User: What surface of the target does this nanobody cover? The target is a helix-turn-helix protein from Alphaproteobacteria, possibly a single domain of it.

Target: MTPAEISEARRTLSLTQGQLAAVMGLRGPAAISEWESGKRSPDGRSVRLIEAYLAGYRPGDWPI

Starting nanobody: QVQLVESGGRLVQTGGSLRLSCAASGDVDSIKNDGWFRQAPGKEREFVAAILIYYGATYYADSVAGRFTISRDNAKNTVALQMNSLKPEDTAIYYCAATARSERRGYIQYWGQGTQVTVSS

The two are predicted to dock like this:
Amino acid sequence: MTPAEISEARRTLSLTQGQLAAVMGLRGPAAISEWESGKRSPDGRSVRLIEAYLAGYRPGDWPI
Amino acid sequence: QVQLVESGGRLVQTGGSLRLSCAASGDVDSIKNDGWFRQAPGKEREFVAAILIYYGATYYADSVAGRFTISRDNAKNTVALQMNSLKPEDTAIYYCAATARSERRGYIQYWGQGTQVTVSS
């Protein structure tokens, strides 16, 4: 996933960076921010999880 | 644009099995993942299963895990839902869904018209 694709996915899901980090089990929004700026790339597990959310998969702690 | 057409919904007895199919046409190269949702009378539409095209990874709602299997034929752009050990609670309209990415609009979700599955006691 490119930085732009990650931002588009998060916007489609209607989540803040902090909310996306929380449902992915990350410590905070910094990882999402670095992915969206291109400073770091997400690992394959993170990409698959974001794509699963886009497909409709929802963990129990989804904020809405 | 992507068009989705479901098939295979019918009446089955409790404990029975059923295979749903969904054919995608149009801009099929834009599709990133496919899924199934269902809506029972008087209830909200709920997620059933998804498959990620590139990774092949599958995801299931807890209520169907171990009983339903999603699969995809990438050459034909068809997705299937094998439903085993059916219960009356599985009675719903089943919708095929696809998530595509457009350069202009980002992620877009497309829906089929639905196919009725009825599980009798």
């Amino acid at each position: 996933m490119t930085p732009a694709e990650i931002s588009e996915a998060r916007r489609t899901l209607s989540l803040t960076q902090g909310q996306l980090a929380a449902v992915m089990g990350l410590r905070g929004p910094a990882a999402i921010s670095e992915w969206e700026s291109g400073k770091r790339s997400p690992d394959g597990r993170s990409v698959r999880l974001i794509e699963a959310y886009l497909a409709g998969y929802r963990p129990g702690d989804w904020p809405i | 644009q992507v068009q989705l057409v479901e098939s295979g919904g019918r009446l089955v007895q409790t404990g029975g099995s059923l295979r749903l199919s969904c054919a995608a046409s149009g801009d099929v190269d834009s599709i990133k993942n496919d899924g199934w949702f269902r809506q029972a009378p008087g209830k909200e539409r709920e997620f059933v299963a998804a498959i990620l095209i590139y990774y092949g990874a599958t995801y299931y709602a807890d209520s169907v895990a171990g009983r339903f299997t999603i699969s995809r034929d990438n050459a034909k752009n068809t997705v299937a839902l094998q439903m085993n050990s059916l219960k009356p609670e599985d009675t719903a309209i089943y919708y095929c869904a696809a998530t595509a990415r457009s350069e202009r609009r980002g992620y877009i979700q497309y829906w089929g018209q639905g196919t009725q599955v009825t599980v009798s006691s």

Advisor: It covers two helices and an adjoining loop. One target helix presents acidic Glu5 and Glu8. The other mixes charged Arg48 and Glu51 with nonpolar Val47, Ala52, Leu54 and Ala55, then leads into Gly56 and Tyr57. Nanobody numbering is sequential along its chain. All structures and effects on binding here are computed, with nothing measured.

User: In the binder, what happens with aspartate 34 to glutamate and glutamine 109 to arginine?

Advisor: Asp34 has no steady contact, and Gln109 grazes target Leu54 and Ala55. Predicted affinity decreases sharply, with no reliable pose to explain why. The starting design remains the template, the best so far, on which each trial builds.

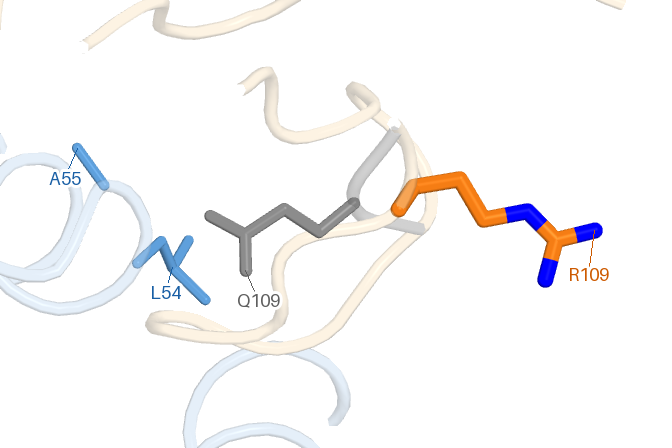
Glutamine 109 (gray) to arginine (orange), overlaid on the template's pose beside target Leu54 and Ala55 (blue). Each close-up shows one of several predicted models, with close polar atoms joined by dashes; the description keeps to bonds found in a majority of the models.

User: What about leucine 52 to valine, tyrosine 55 to asparagine, arginine 101 to isoleucine and glycine 106 to alanine?

Advisor: In CDR2, Leu52 rests against target Arg48 and Glu51, and Tyr55 against Val47 and Arg48. In CDR3, Arg101 forms salt bridges with target Glu5 and Glu8, while Gly106 skims Glu8. The variant is predicted to bind far worse. Its placement is uncertain, perhaps because it loses support on both helices.

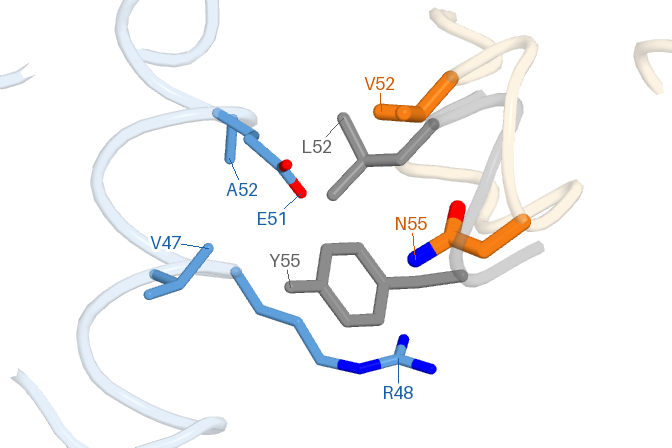
Tyrosine 55 to asparagine and leucine 52 to valine, near target Val47, Arg48 and Glu51.

User: And tyrosine 55 to glutamine, tyrosine 59 to phenylalanine and tyrosine 107 to phenylalanine?

Advisor: Tyr55 covers target Val47 and Arg48; Tyr59, target Ala52 and Tyr57; and Tyr107, target Glu8, Ala9, Thr12 and Leu54. The modelled interaction gets weaker. Both phenylalanines keep most or all of their contacts, but Gln55 disengages and binder Asn33 loses a hydrogen bond. The missing ring at 55 is a plausible cause.

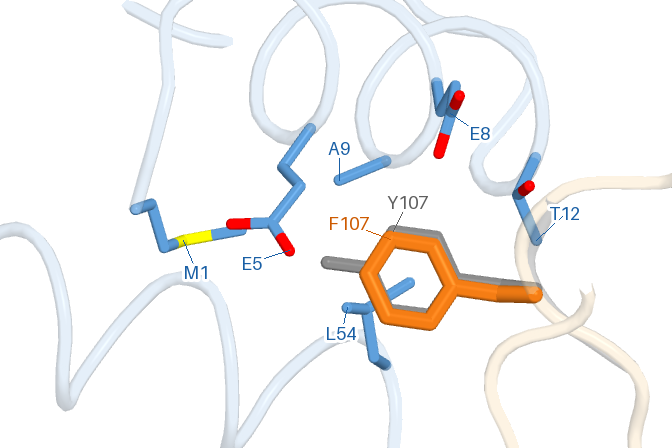
Tyrosine 107 to phenylalanine, near target Glu8, Ala9, Thr12 and Leu54.

User: How about asparagine 33 to isoleucine, tyrosine 107 to arginine and glutamine 109 to valine?

Advisor: Asn33, in CDR1, hydrogen-bonds to the target's Glu51 backbone and touches its Ala55; the other two border target Leu54. Predicted affinity decreases greatly. No dependable pose emerges, and arginine may be ill suited to the partly nonpolar patch under position 107.

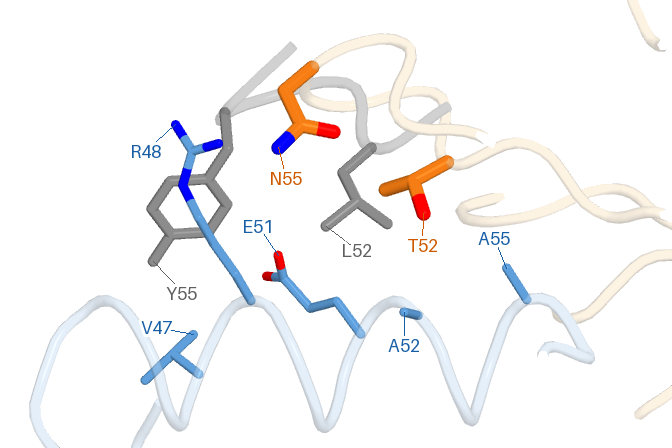
Leucine 52 to threonine and tyrosine 55 to asparagine, near target Val47, Arg48 and Glu51.

User: Does that structure belong to a separate trial, with leucine 52 to threonine, tyrosine 55 to asparagine and tyrosine 59 to glycine?

Advisor: Yes, that trial comes just before the one with asparagine 33 to isoleucine, on the same template. Its three CDR2 residues span the target from Val47 to Tyr57. The modelled interaction gets much weaker, with no settled pose. Smaller side chains probably leave too little packing surface.

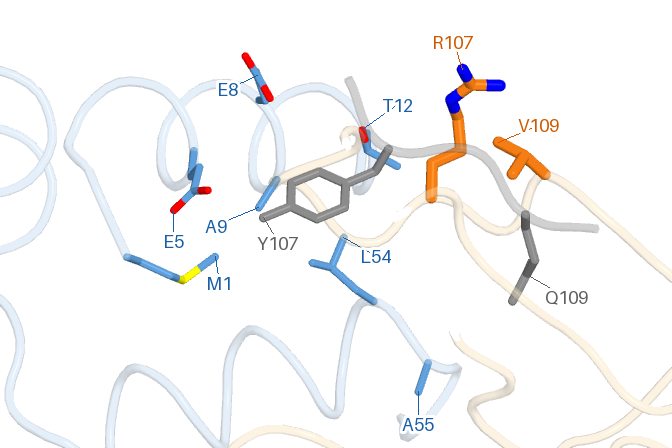
Tyrosine 107 to arginine and glutamine 109 to valine, overlaid on the template's pose near target Glu8, Leu54 and Ala55.

User: What do lysine 32 to arginine, asparagine 33 to alanine and tyrosine 107 to tryptophan do?

Advisor: Lys32 has no steady partner, Asn33 bonds to target Glu51, and Tyr107 spans both helices. Predicted affinity increases greatly, making this the template. Arg32 forms a salt bridge with target Glu5, as binder Arg101 loses its own. Trp107 leaves target Thr12 but adds Met1 and Glu5, hydrogen-bonding to the Glu5 backbone. These gains appear to outweigh hydrogen bonds lost at binder positions 33 and 99.

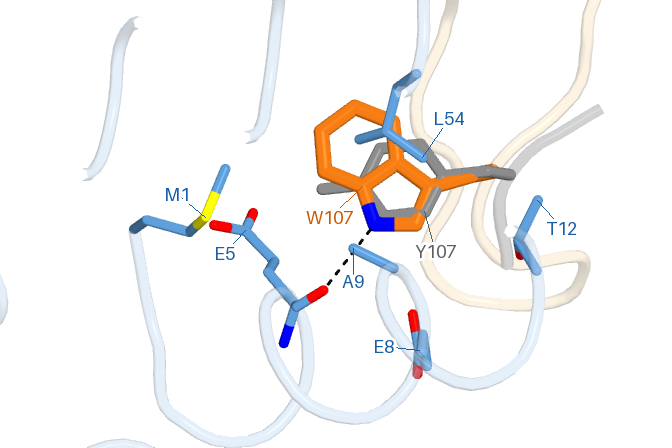
Tyrosine 107 to tryptophan, near target Met1, Glu5, Glu8 and Leu54.

User: What about arginine 32 to lysine, alanine 33 to asparagine and leucine 52 to isoleucine?

Advisor: Arg32 pairs with target Glu5, Ala33 grazes target Ala55, and Leu52 meets target Arg48 and Glu51. This is predicted to bind worse. Asn33 regains its hydrogen bond, but Lys32 makes no salt bridge and Ile52 shifts from target Arg48 to Ala52. The restored bond seems insufficient compensation.

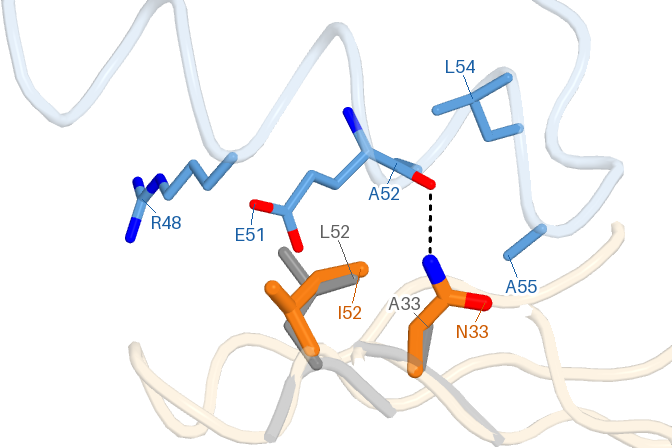
Leucine 52 to isoleucine and alanine 33 to asparagine, near target Arg48, Glu51 and Ala55.

User: And arginine 32 to lysine with tyrosine 55 to phenylalanine and alanine 57 to proline?

Advisor: Arg32 holds target Glu5; Tyr55 leans on target Arg48, which Ala57 brushes. The modelled interaction gets weaker. The salt bridge disappears, Phe55 hardly reaches Arg48, and Trp107 loses packing against Glu5. Lysine again seems unable to replace arginine's longer reach.

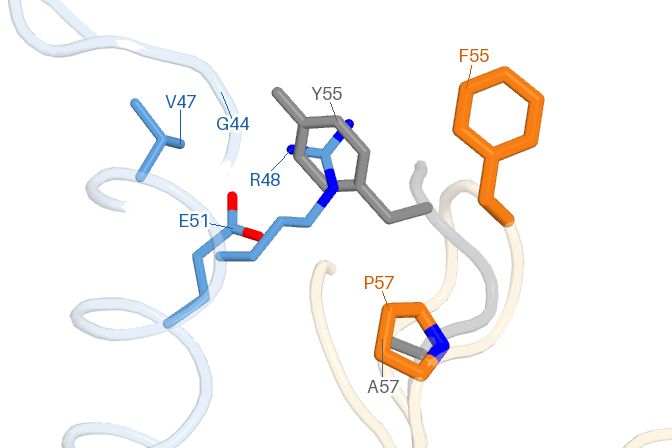
Tyrosine 55 to phenylalanine and alanine 57 to proline, near target Val47 and Arg48.

User: How do arginine 101 to isoleucine and tryptophan 107 to tyrosine fare?

Advisor: Both old residues engage target Glu5 and Glu8. Predicted affinity decreases. Ile101 only skims Glu5, Tyr107 misses target Met1 and Glu5, and binder Arg32 loses its salt bridge, suggesting a looser hold on the acidic helix.

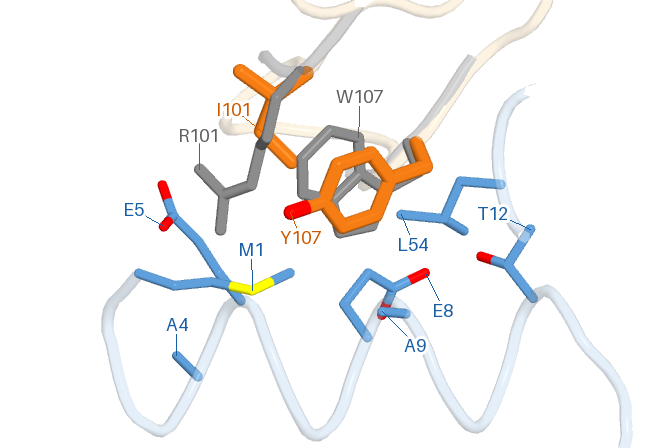
Tryptophan 107 to tyrosine and arginine 101 to isoleucine, near target Met1, Glu5 and Glu8.

User: What about glutamate 103 to arginine and isoleucine 108 to threonine?

Advisor: Neither CDR3 residue steadily touches the target. Predicted affinity is essentially unchanged, and the template stays. The replacements also lack partners, which may explain this, although binder Arg32 gains a salt bridge with target Glu51.

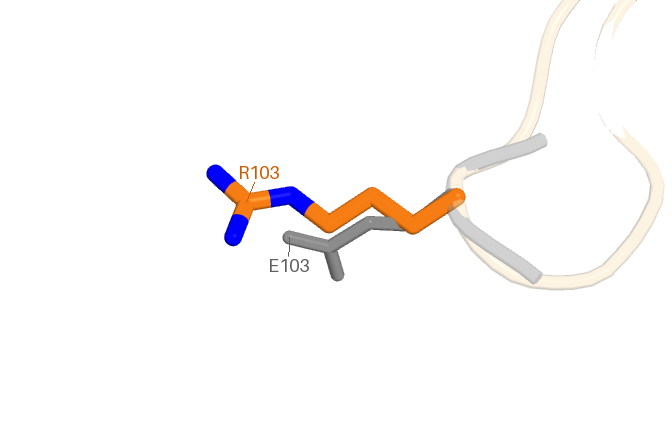
Glutamate 103 to arginine, with no target residue close enough to draw.

User: And leucine 52 to aspartate, tyrosine 55 to glutamine and tryptophan 107 to glycine?

Advisor: Leu52 and Tyr55 share target Arg48, while Trp107 links both helices. The variant is predicted to bind much worse. It has no reliable pose, plausibly because glycine removes the large ring and aspartate brings negative charge near target Glu51.

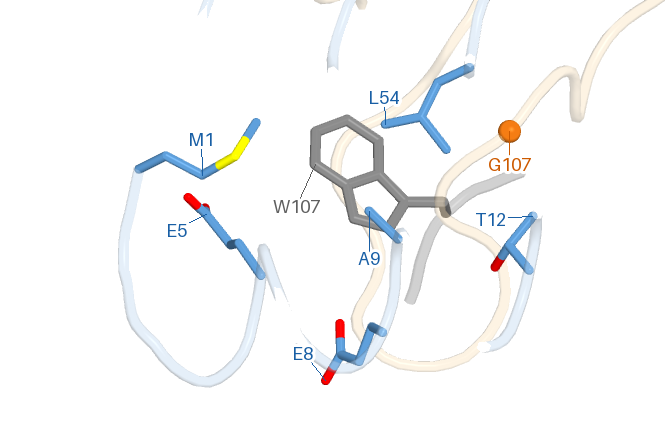
Tryptophan 107 to glycine, overlaid on the template's pose near target Met1, Glu5, Glu8 and Leu54.

User: What follows from tyrosine 55 to aspartate, arginine 101 to glutamate and glutamine 109 to aspartate?

Advisor: Tyr55 touches target Arg48, Arg101 pairs with target Glu8, and Gln109 grazes target Leu54. The modelled interaction gets far weaker. Placement is uncertain, but Glu101 would likely repel the target's Glu5 and Glu8.

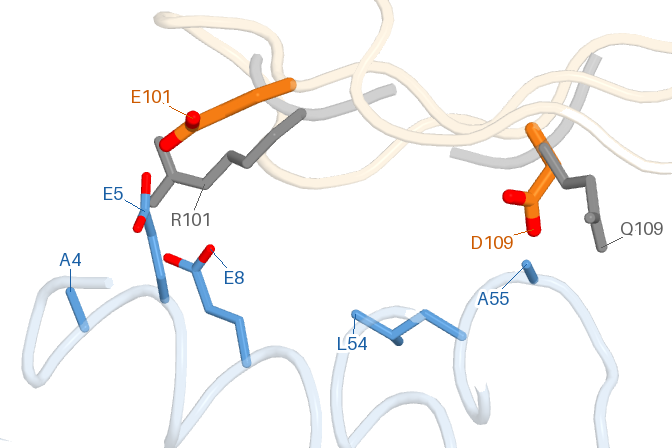
Arginine 101 to glutamate and glutamine 109 to aspartate, overlaid on the template's pose near target Glu5, Glu8 and Leu54.

User: How about arginine 32 to glutamate, leucine 52 to arginine, tyrosine 59 to glutamate and arginine 101 to lysine?

Advisor: The arginines pair with the acidic helix, while Leu52 and Tyr59 cover the other. Predicted affinity decreases steeply, leaving no trustworthy pose. Like charges may contribute, with Glu32 near target Glu5 and Arg52 near target Arg48.

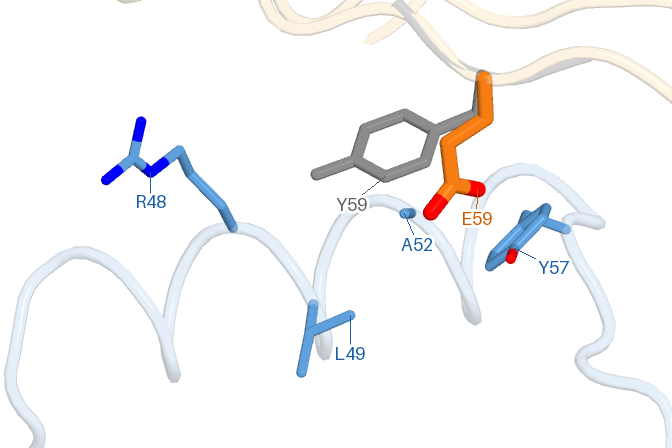
Tyrosine 59 to glutamate, overlaid on the template's pose near target Arg48, Ala52 and Tyr57.

User: And alanine 57 to serine with arginine 101 to tyrosine?

Advisor: Ala57 brushes target Arg48; Arg101 touches target Glu5 and pairs with Glu8. This is predicted to bind better and becomes the template. Ser57 remains marginal, while Tyr101 lies against both glutamates and hydrogen-bonds to Glu8. A ring's broad packing may serve better here than a salt bridge.

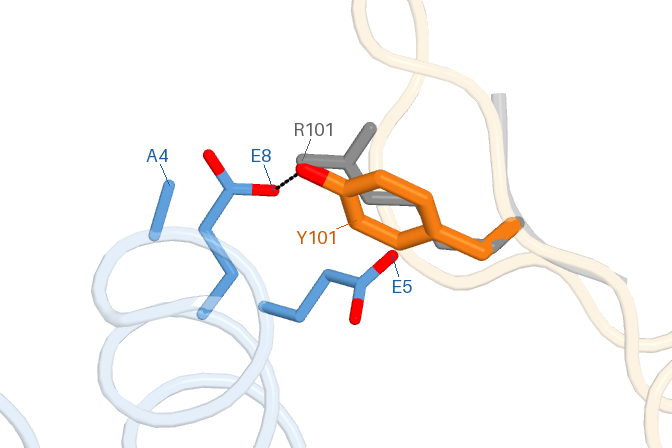
Arginine 101 to tyrosine, near target Ala4, Glu5 and Glu8.

User: What about arginine 32 to leucine, alanine 33 to serine, tyrosine 55 to arginine and tyrosine 101 to histidine?

Advisor: Arg32 and Tyr101 engage the acidic helix, Ala33 grazes target Ala55, and Tyr55 covers target Val47 and Arg48. The modelled interaction gets much weaker. Leu32 disengages, Arg55 sits near the like-charged Arg48, and His101 keeps the hydrogen bond but packs less. Lost attraction and added repulsion probably combine.

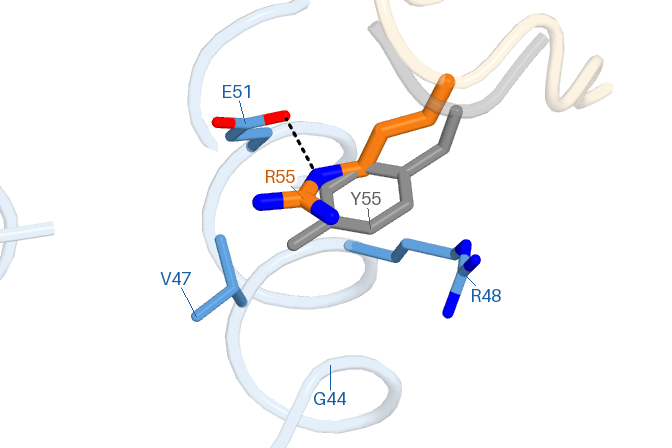
Tyrosine 55 to arginine, near target Val47 and Arg48.

User: And valine 28 to threonine, serine 57 to aspartate and serine 102 to aspartate?

Advisor: Only Ser57 reaches the target, lightly, at Arg48. Predicted affinity stays about level, so the template is kept. Asp57 forms a salt bridge with Arg48; the contacts do not explain why no benefit follows.

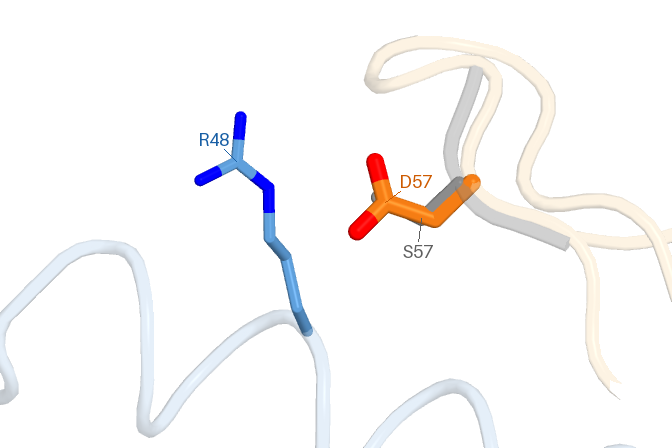
Serine 57 to aspartate, beside target Arg48.

User: What about valine 28 to isoleucine, tyrosine 101 to tryptophan, serine 102 to aspartate and glutamine 109 to arginine?

Advisor: Val28 and Ser102 lack steady contacts, Tyr101 covers target Glu5 and Glu8, and Gln109 grazes target Leu54 and Ala55. Predicted affinity increases, giving a new template. Trp101 loses the hydrogen bond but extends onto target Ala4, Arg109 bonds to the target's Leu54 backbone, and framework Phe47 adds target Ala55. Any of these may help. Since Arg109 is tolerated here, aspartate 34 to glutamate becomes the likelier problem in the first trial.

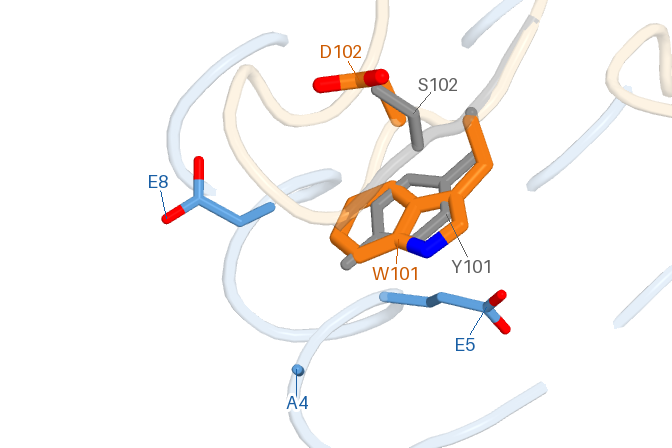
Tyrosine 101 to tryptophan and serine 102 to aspartate, with target Ala4, Glu5 and Glu8.

User: Which design comes out best?

Advisor: That latest template, predicted to bind far better than the start: QVQLVESGGRLVQTGGSLRLSCAASGDIDSIRADGWFRQAPGKEREFVAAILIYYGSTYYADSVAGRFTISRDNAKNTVALQMNSLKPEDTAIYYCAATAWDERRGWIRYWGQGTQVTVSS

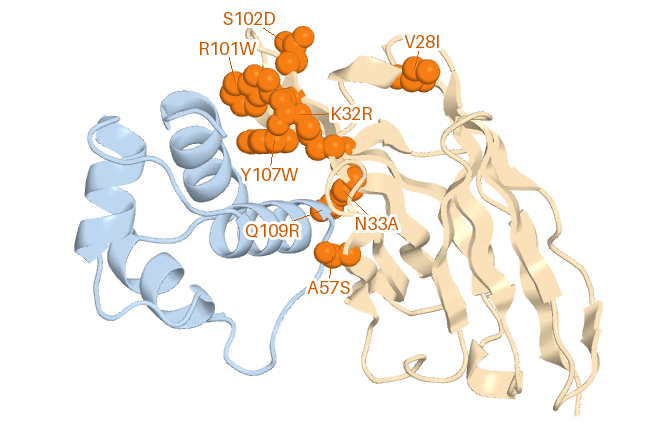
The final complex, with the target pale blue, the binder pale orange and side chains differing from the start as orange spheres.

User: What does this target want from a binder?

Advisor: Substitutions always come in groups here, so individual roles are inferred. On the acidic helix, the predictions favor large aromatic rings at binder positions 101 and 107, particularly tryptophan, with arginine at 32 pairing with target Glu5. On the other helix and loop, they favor keeping binder Phe47, Leu52, Tyr55 and Tyr59 for packing, with Thr99 and Arg109 meeting target Leu54.

They disfavor replacing those CDR2 residues with small or charged ones, shrinking Trp107, and placing like charges opposite target Glu5, Glu8, Arg48 or Glu51. Broad, well-fitted packing appears to matter more than an extra salt bridge.